# Nanobody design against a Saccharomonospora YCII-related domain-containing protein

Target sequence: MYVVLLTYTAPLQEIDYALPDHVEWLAKQYEHEYLLASGRREAHLGEVLLARPMPRGKLDAVLASDPLALANLAHHEVIDFVVTRTAAQLRELNESITH

Starting nanobody, numbered sequentially rather than by an antibody scheme: QVQLVESGGGLVQAGGSLRLSCAASGLKFKILAVGWFRQAPGKEREFVAAITSDGITNYADSVKGRFTISRDNSKNTQYLQMNSLKPEDTAVYYCAASLENSVGYPRYFVYWGQGTQVTVSS

Folding the sequences together gives this model.
């Protein structure tokens, strides 16, 4: 499972011009069921994405298609972790019991 | 090709009422929040009201208690009921839509109409 840190690398005014394309890109990822949650970071630093388990190369391809990354307005940092404990309603994400 | 089209603007006497409508077409994704913004001559565009698909509302302090936002999801239409209108409500009113299910992030209103004029005479 992945935590993705999206960090803006340009002034917010430039981010704002690309934001409609980025938000549509996010909507596509939710439709494909690649994302569980996403939101804004404090101090306008960027965003956090919570991605379901998938092959890392697939995640990297998805992130490379982000309009903010394509325009060099942000970059992504990926934290990969194995889910071994969850709240009851998220039990299907527990990788230690699904294999 | 998402289009938002406002209607219902016009001239009204102070203390009067107007109802604005906004119809959406060409939607690729489910609209999760809709809202209204306004811009008076020589001023910046300001937030008026927003409502989520779940019915959560937010209003600017200047319109709270006088304006009511609503939506009909079956028609992809939203409405702004404006009561007790004042001359300072005179502006171009824009409808807007978001792919975020939150009224706390106006920056995520990414679809915009062309606006409808509301003029309140004293």
């Amino acid at each position: 499972m992945y935590v993705v840190l999206l960090t803006y690398t340009a002034p917010l005014q430039e981010i704002d011009y690309a934001l409609p394309d980025h938000v549509e890109w996010l909507a596509k990822q939710y439709e494909h069921e690649y994302l569980l949650a996403s939101g804004r970071r404090e101090a306008h630093l960027g965003e956090v994405l919570l991605a379901r388990p998938m092959p890392r190369g697939k995640l990297d391809a998805v992130l490379a298609s982000d309009p903010l990354a394509l325009a060099n307005l942000a970059h992504h940092e990926v934290i990969d972790f194995v889910v071994t404990r969850t709240a009851a309603q998220l039990r299907e994400l527990n990788e230690s019991i699904t294999h | 090709q998402v289009q938002l089209v406002e209607s219902g603007g016009g001239l009204v006497q102070a203390g009067g009422s107007l109802r604005l409508s906004c119809a959406a077409s060409g939607l690729k994704f489910k609209i999760l929040a809709v809202g209204w913004f306004r811009q008076a001559p020589g001023k910046e565009r300001e937030f008026v009201a927003a409502i989520t698909s779940d019915g959560i509302t937010n209003y600017a302090d200047s319109v709270k208690g006088r304006f009511t936002i609503s939506r009909d999801n079956s028609k992809n239409t939203q409405y702004l009921q404006m009561n007790s209108l004042k001359p300072e409500d005179t502006a171009v009113y824009y409808c807007a839509a978001s792919l975020e299910n939150s009224v706390g992030y106006p920056r995520y209103f990414v679809y915009w109409g062309q606006g409808t004029q509301v003029t309140v005479s004293s």

All structures here are models, and every effect on binding is a prediction drawn from them, not a measurement.

## 1. Phe29Tyr and Ser102Asp

The first mutant combines Phe29Tyr in CDR1 with Ser102Asp in CDR3, and predicted affinity falls sharply. In the starting nanobody, Phe29 lies along a target helix, against Glu24, Ala27, Lys28 and Glu31, while Ser102 has no stable partner. The substitutions add a hydroxyl and a negative charge, and the mutant cannot be placed reliably on the target. The old contacts do not explain so large an effect. The starting sequence remains the working design.

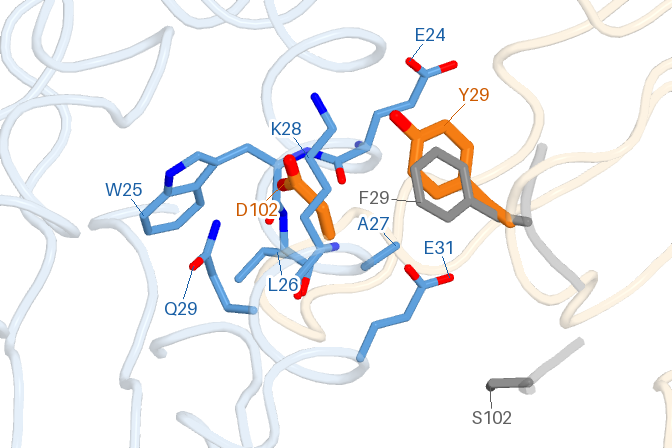
Phe29Tyr and Ser102Asp overlaid on the earlier pose near target Glu24, Ala27, Lys28 and Glu31, with old side chains gray, new ones orange and target residues blue. Throughout, dashed lines are the polar contacts of just the one model drawn; the text follows the consensus of the predictions, so the two can differ.

## 2. Phe29Ala and Arg107His

Pairing Phe29Ala with Arg107His in CDR3 gives a large predicted loss. Alanine removes the ring that covers the target helix. Arg107 forms a salt bridge with target Asp16 and touches Leu19, though it also sits near the like charge of Arg40. Histidine is shorter and mostly neutral, so it probably cannot keep that bridge. No dependable binding pose emerges, and either substitution could be responsible.

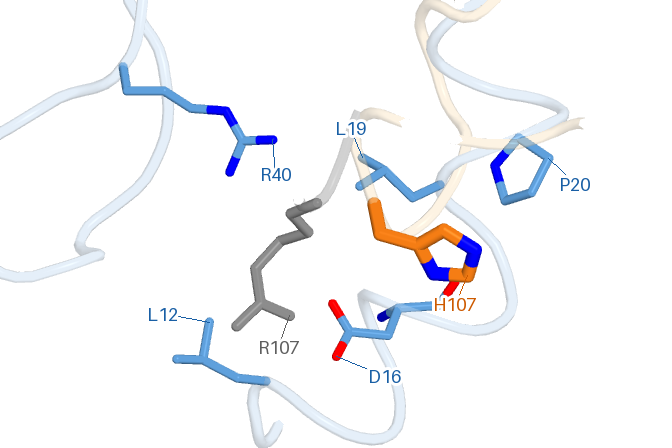
Arg107His overlaid on the earlier pose, beside target Asp16, Leu19 and Arg40.

## 3. Ser102Asp and Val110Ile

With Ser102Asp and Val110Ile, both in CDR3, predicted affinity rises. Asp102 forms a salt bridge with Arg40 on a target strand, where serine had no lasting contact. Ile110 meets the same target residues as valine, Pro20 and Val23, and its extra carbon may cover this hydrophobic patch more fully. Both explanations are plausible, and this mutant cannot separate them. It becomes the working design.

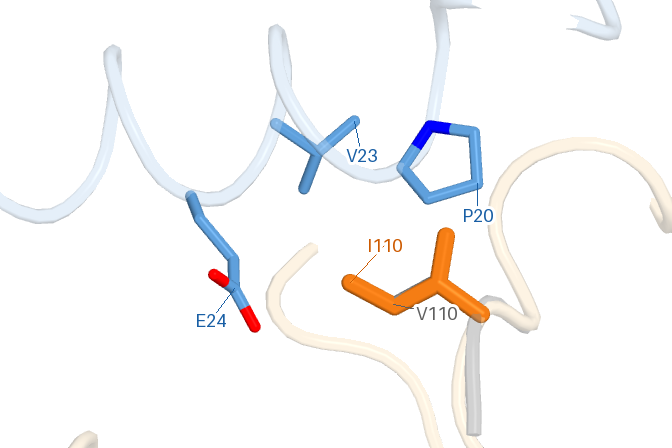
Val110Ile with target Pro20, Val23 and Glu24.

## 4. Phe29Tyr and Val34Thr

Phe29Tyr and Val34Thr, both in CDR1, bring a steep predicted loss. The model no longer settles on a binding mode, so it is unclear whether tyrosine keeps the helix contacts of Phe29. Val34 has no regular contact with the target. A polar threonine there might disturb the nanobody's own packing, but the interface offers no direct explanation.

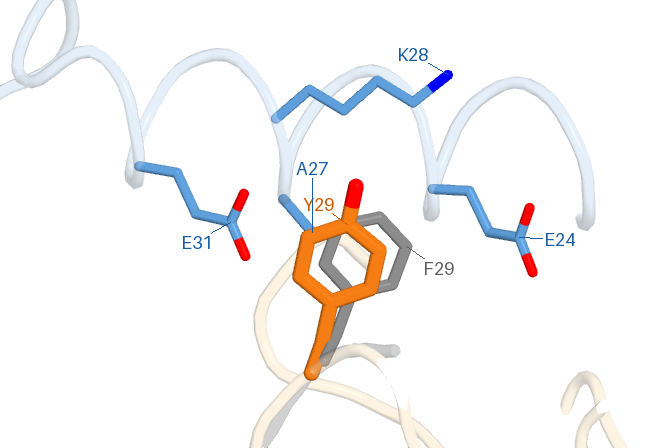
Phe29Tyr overlaid on the earlier pose, next to target Glu24, Ala27, Lys28 and Glu31.

## 5. Phe29Tyr and Gly104Leu

When Phe29Tyr accompanies Gly104Leu in CDR3, predicted affinity falls. Tyr29 stays against target Ala27, Lys28 and Glu31 but lacks the contact phenylalanine made with Glu24. Neither glycine nor leucine at 104 engages the target steadily. Binder Tyr108 gains contacts with target Leu19 and Val23, so the result is mixed at the interface and does not point clearly to either substitution. The working design still comes from mutant 3.

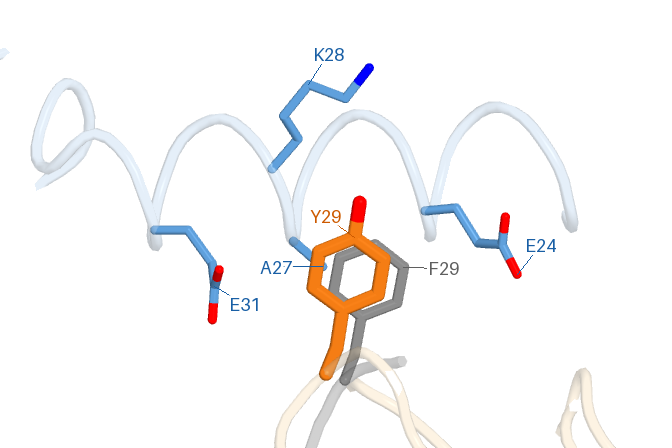
Phe29Tyr alongside target Glu24, Ala27, Lys28 and Glu31.

## 6. Phe29Leu and Leu99Arg

Phe29Leu together with Leu99Arg in CDR3 makes predicted affinity drop steeply. Leu99 normally rests against target Val23 and Glu24. Arginine could in principle pair with that glutamate, but it also puts a long, charged side chain beside a hydrophobic valine. At 29, leucine gives up the flat aromatic face. Either change might spoil the fit to the helix, and the mutant has no convincing pose.

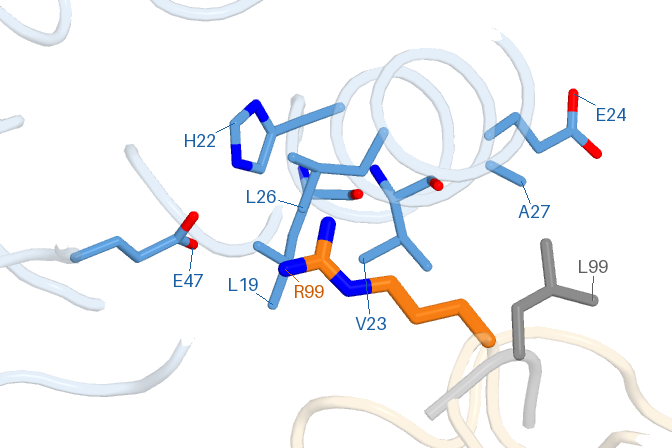
Leu99Arg overlaid on the earlier pose, with target residues including Val23, Glu24 and Leu26.

## 7. Tyr108His and Ile110His

Two CDR3 substitutions, Tyr108His and Ile110His, produce a large predicted loss. In the working design, Tyr108 leans on target Arg40 and Ile110 covers Pro20 and Val23. Histidine offers the arginine a smaller ring and is a polar partner for the hydrophobic patch. Both contacts plausibly suffer, although the mutant's placement is too uncertain to show it.

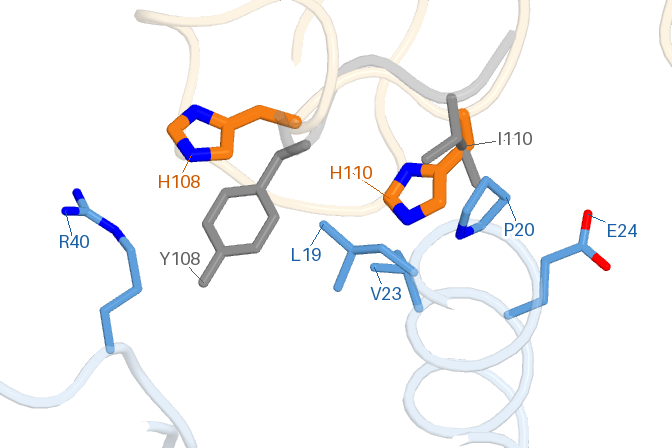
Tyr108His and Ile110His overlaid on the earlier pose, near target Leu19, Pro20, Val23 and Arg40.

## 8. Phe29Tyr and Glu100Ser

Combining Phe29Tyr with Glu100Ser in CDR3 leaves predicted affinity about level. Tyr29 reproduces the contacts of phenylalanine with target Glu24, Ala27, Lys28 and Glu31, so the site can accommodate the hydroxyl. Glu100 only grazes target Val23 and Leu26, and serine makes no consistent contact.

Elsewhere, binder Arg107 picks up target Leu19 and Tyr108 picks up Val23, while Tyr105 loses a hydrogen bond to His44 in a target loop. These shifts may offset one another. Neither substitution is carried forward.

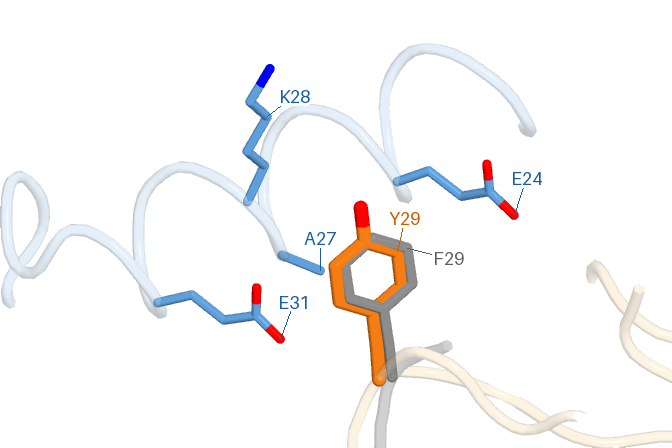
Phe29Tyr with target Glu24, Ala27, Lys28 and Glu31.

## 9. Leu99Trp and Tyr108Arg

For Leu99Trp with Tyr108Arg, predicted affinity falls a long way. Tryptophan may be too bulky for the place leucine occupies against target Val23 and Glu24. Arginine at 108 replaces a ring lying against target Arg40 with a like charge, which could repel it. These remain inferences from the old contacts, since no trustworthy complex is obtained.

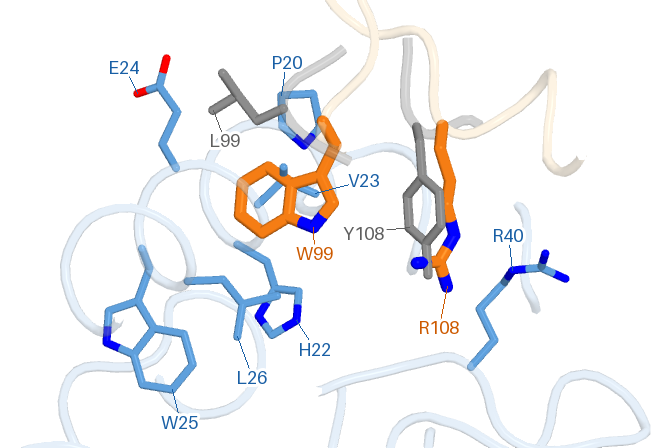
Leu99Trp and Tyr108Arg overlaid on the earlier pose, near target Val23, Glu24 and Arg40.

## 10. Tyr108Phe and Ile110Val

Tyr108Phe and Ile110Val result in a predicted loss. Phe108 keeps the contact with target Arg40, Val110 keeps Pro20 and Val23, and both now also touch Leu19. Reaching another target residue is evidently not enough. The missing hydroxyl or the smaller aliphatic side chain may matter, but the contacts do not show which.

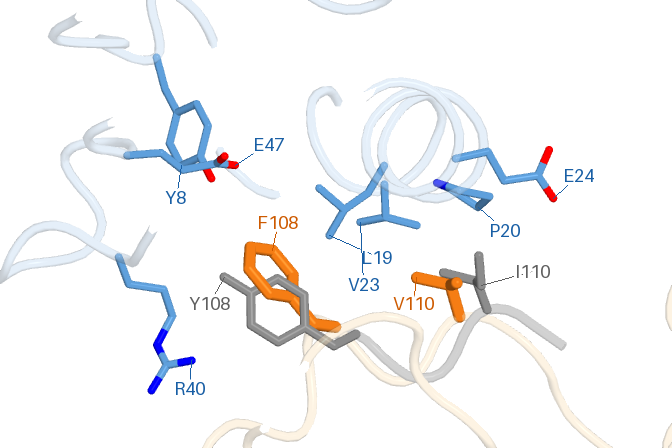
Tyr108Phe and Ile110Val among target Leu19, Pro20, Val23 and Arg40.

## 11. Lys28Arg and Arg107Asn

The mutant carrying Lys28Arg in CDR1 and Arg107Asn shows a large predicted loss. Binder Lys28 only brushes target Glu31, and arginine preserves its charge. Arg107 does more in the working design, touching target Leu12 and forming the salt bridge with Asp16. Short, neutral asparagine cannot form that bridge, making it the likelier cause, though it is not tested alone. The mutant finds no reliable position on the target.

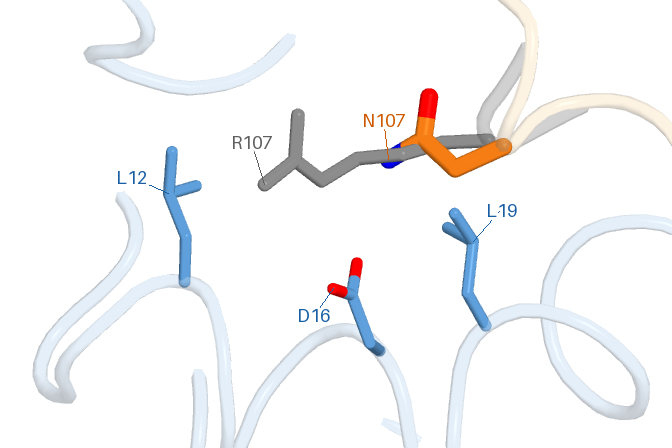
Arg107Asn overlaid on the earlier pose, beside target Leu12, Asp16 and Leu19.

## 12. Phe29Tyr and Asn101Tyr

Phe29Tyr paired with Asn101Tyr in CDR3 yields a predicted gain. Tyr29 retains the contacts with target Glu24, Ala27, Lys28 and Glu31, and position 101 has no steady partner before or after. Binder Arg107 gains target Leu19 and Tyr108 gains Val23. Meanwhile, Tyr105 loses its hydrogen bond and packing with target His44, and Tyr111 stops packing against Glu24.

Similar shifts occur in mutant 8 without a gain, so they are an incomplete explanation. Tyr101 may help indirectly by shaping CDR3. Both substitutions enter the working design.

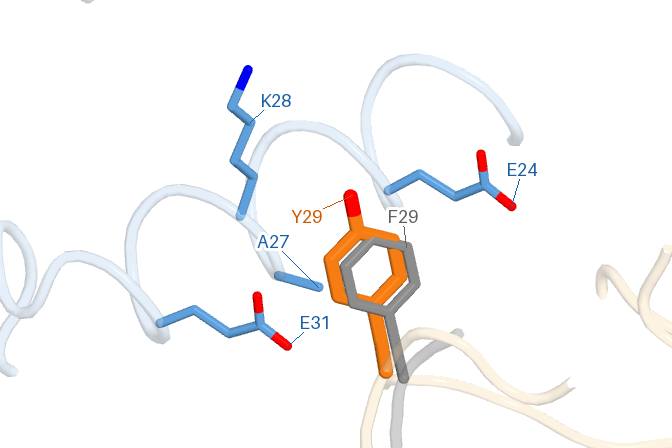
Phe29Tyr beside target Glu24, Ala27, Lys28 and Glu31.

## 13. Gly104Leu and Pro106Phe

Introducing Gly104Leu and Pro106Phe into CDR3 makes predicted affinity rise. Neither position holds a steady contact with the target in either design, so direct contacts do not account for the gain. Replacing flexible glycine and constrained proline changes the shapes a loop can adopt, which might position the neighboring binder residues better. Gly104Leu is also part of the predicted loss in mutant 5, so it cannot be called helpful on its own. The pair joins the working design.

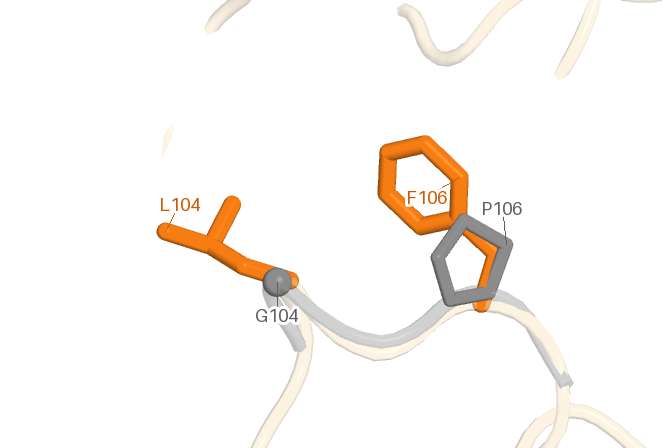
Gly104Leu and Pro106Phe, with no target residue near enough to be drawn.

## 14. Tyr29Leu and Leu99Phe

Tyr29Leu with Leu99Phe sends predicted affinity sharply down. The pair removes the ring lying along the target helix from Glu24 to Glu31 and introduces one against Val23 and Glu24. Both new side chains are hydrophobic, which suggests that shape matters here as well as nonpolar character. With no secure pose for the mutant, their effects cannot be told apart.

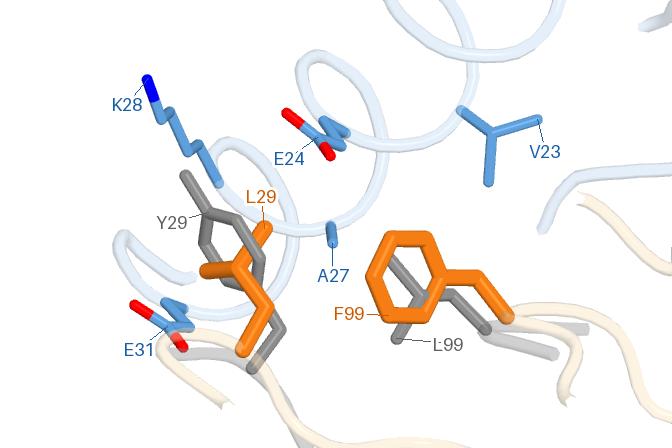
Tyr29Leu and Leu99Phe with target Val23, Glu24, Ala27, Lys28 and Glu31.

## 15. Tyr29Arg and Ile110Pro

A large predicted loss follows from Tyr29Arg and Ile110Pro. Arginine at 29 might suit target Glu24 and Glu31, but it lacks the ring and brings a positive charge near target Lys28. Proline at 110 restricts the backbone and has less reach than isoleucine toward target Pro20 and Val23. Either could be disruptive, and the binding mode is left unresolved.

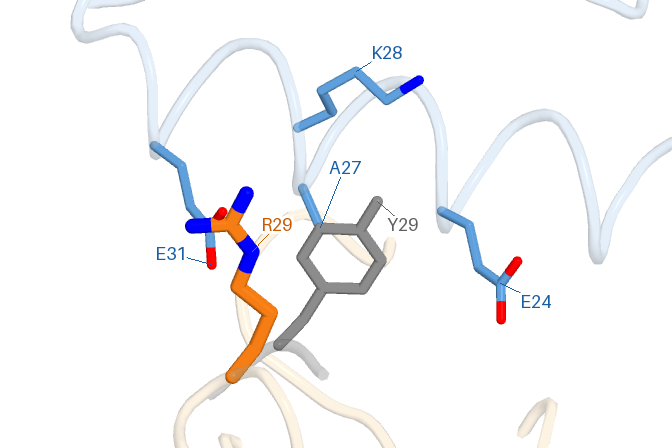
Tyr29Arg overlaid on the earlier pose, near target Glu24, Ala27, Lys28 and Glu31.

## 16. Leu104Arg and Ile110Val

With Leu104Arg and Ile110Val, predicted affinity falls steeply. Val110 still meets target Pro20 and Val23, and Arg104, like leucine, has no stable target partner. Binder Tyr108 even adds a contact with target Leu19 and a hydrogen bond to Arg40, while Tyr111 regains its packing against Glu24. The contacts do not explain the loss. An extra positive charge in a loop that binds target Arg40 is one possible cause.

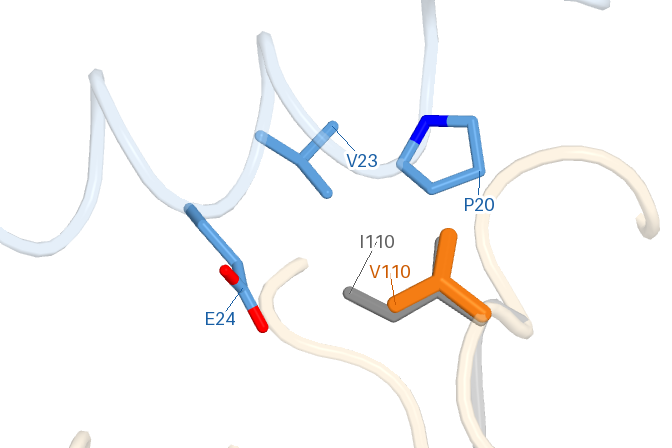
Ile110Val with target Pro20, Val23 and Glu24.

## 17. Phe106His and Ile110Val

Phe106His plus Ile110Val gives a predicted loss. Position 106 remains without a steady target contact, Val110 keeps target Pro20 and Val23, and binder Tyr111 again packs against Glu24. As in mutants 10 and 16, returning to valine accompanies lower predicted affinity. That is consistent with a better fit for isoleucine, although a second substitution is present each time.

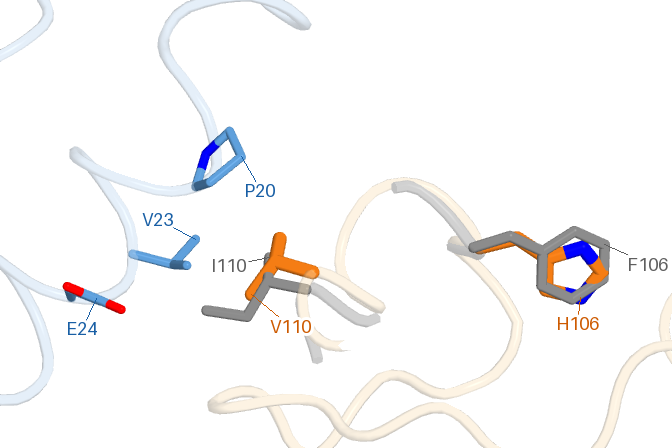
Phe106His and Ile110Val, with target Pro20, Val23 and Glu24.

## The final design and what the target favors

Mutant 13 is the best design overall, with a confidently modeled interface and a large predicted gain over the start. It carries Phe29Tyr, Asn101Tyr, Ser102Asp, Gly104Leu, Pro106Phe and Val110Ile.

Final sequence: QVQLVESGGGLVQAGGSLRLSCAASGLKYKILAVGWFRQAPGKEREFVAAITSDGITNYADSVKGRFTISRDNSKNTQYLQMNSLKPEDTAVYYCAASLEYDVLYFRYFIYWGQGTQVTVSS

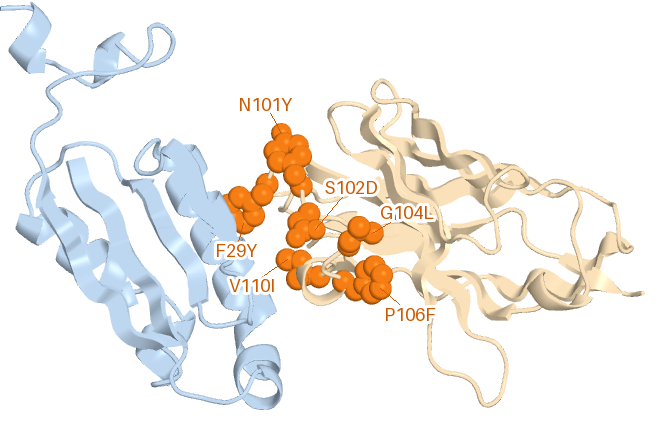
The final complex, with the target pale blue, the nanobody pale orange and the side chains that differ from the start as orange spheres.

The predictions favor a binder that covers the target's helical surface and meets the nearby charges with opposite ones. Along the helix, binder position 29 suits an aromatic ring against Glu24, Ala27, Lys28 and Glu31, with no clear preference between phenylalanine and tyrosine. Medium-sized aliphatic side chains suit 99 and 110, with leucine against target Val23 and Glu24 and isoleucine against Pro20 and Val23. Binder Tyr111 adds a hydrogen bond to target Glu24.

The favored charges are arginine at binder position 107 for target Asp16, and aspartate at 102 for target Arg40. Binder Tyr105 and Tyr108 also lie against that arginine, with Tyr108 reaching Val23. Tyr101, Leu104 and Phe106 accompany predicted gains without steady target contacts, so any benefit from them is probably indirect.

Because every substitution is tested in a pair, the cautions are provisional. The predictions argue against losing the ring at 29, putting an aromatic or charged residue at 99, replacing Arg107 or Tyr108, adding arginine at 104, and using a polar residue, proline or the smaller valine at 110.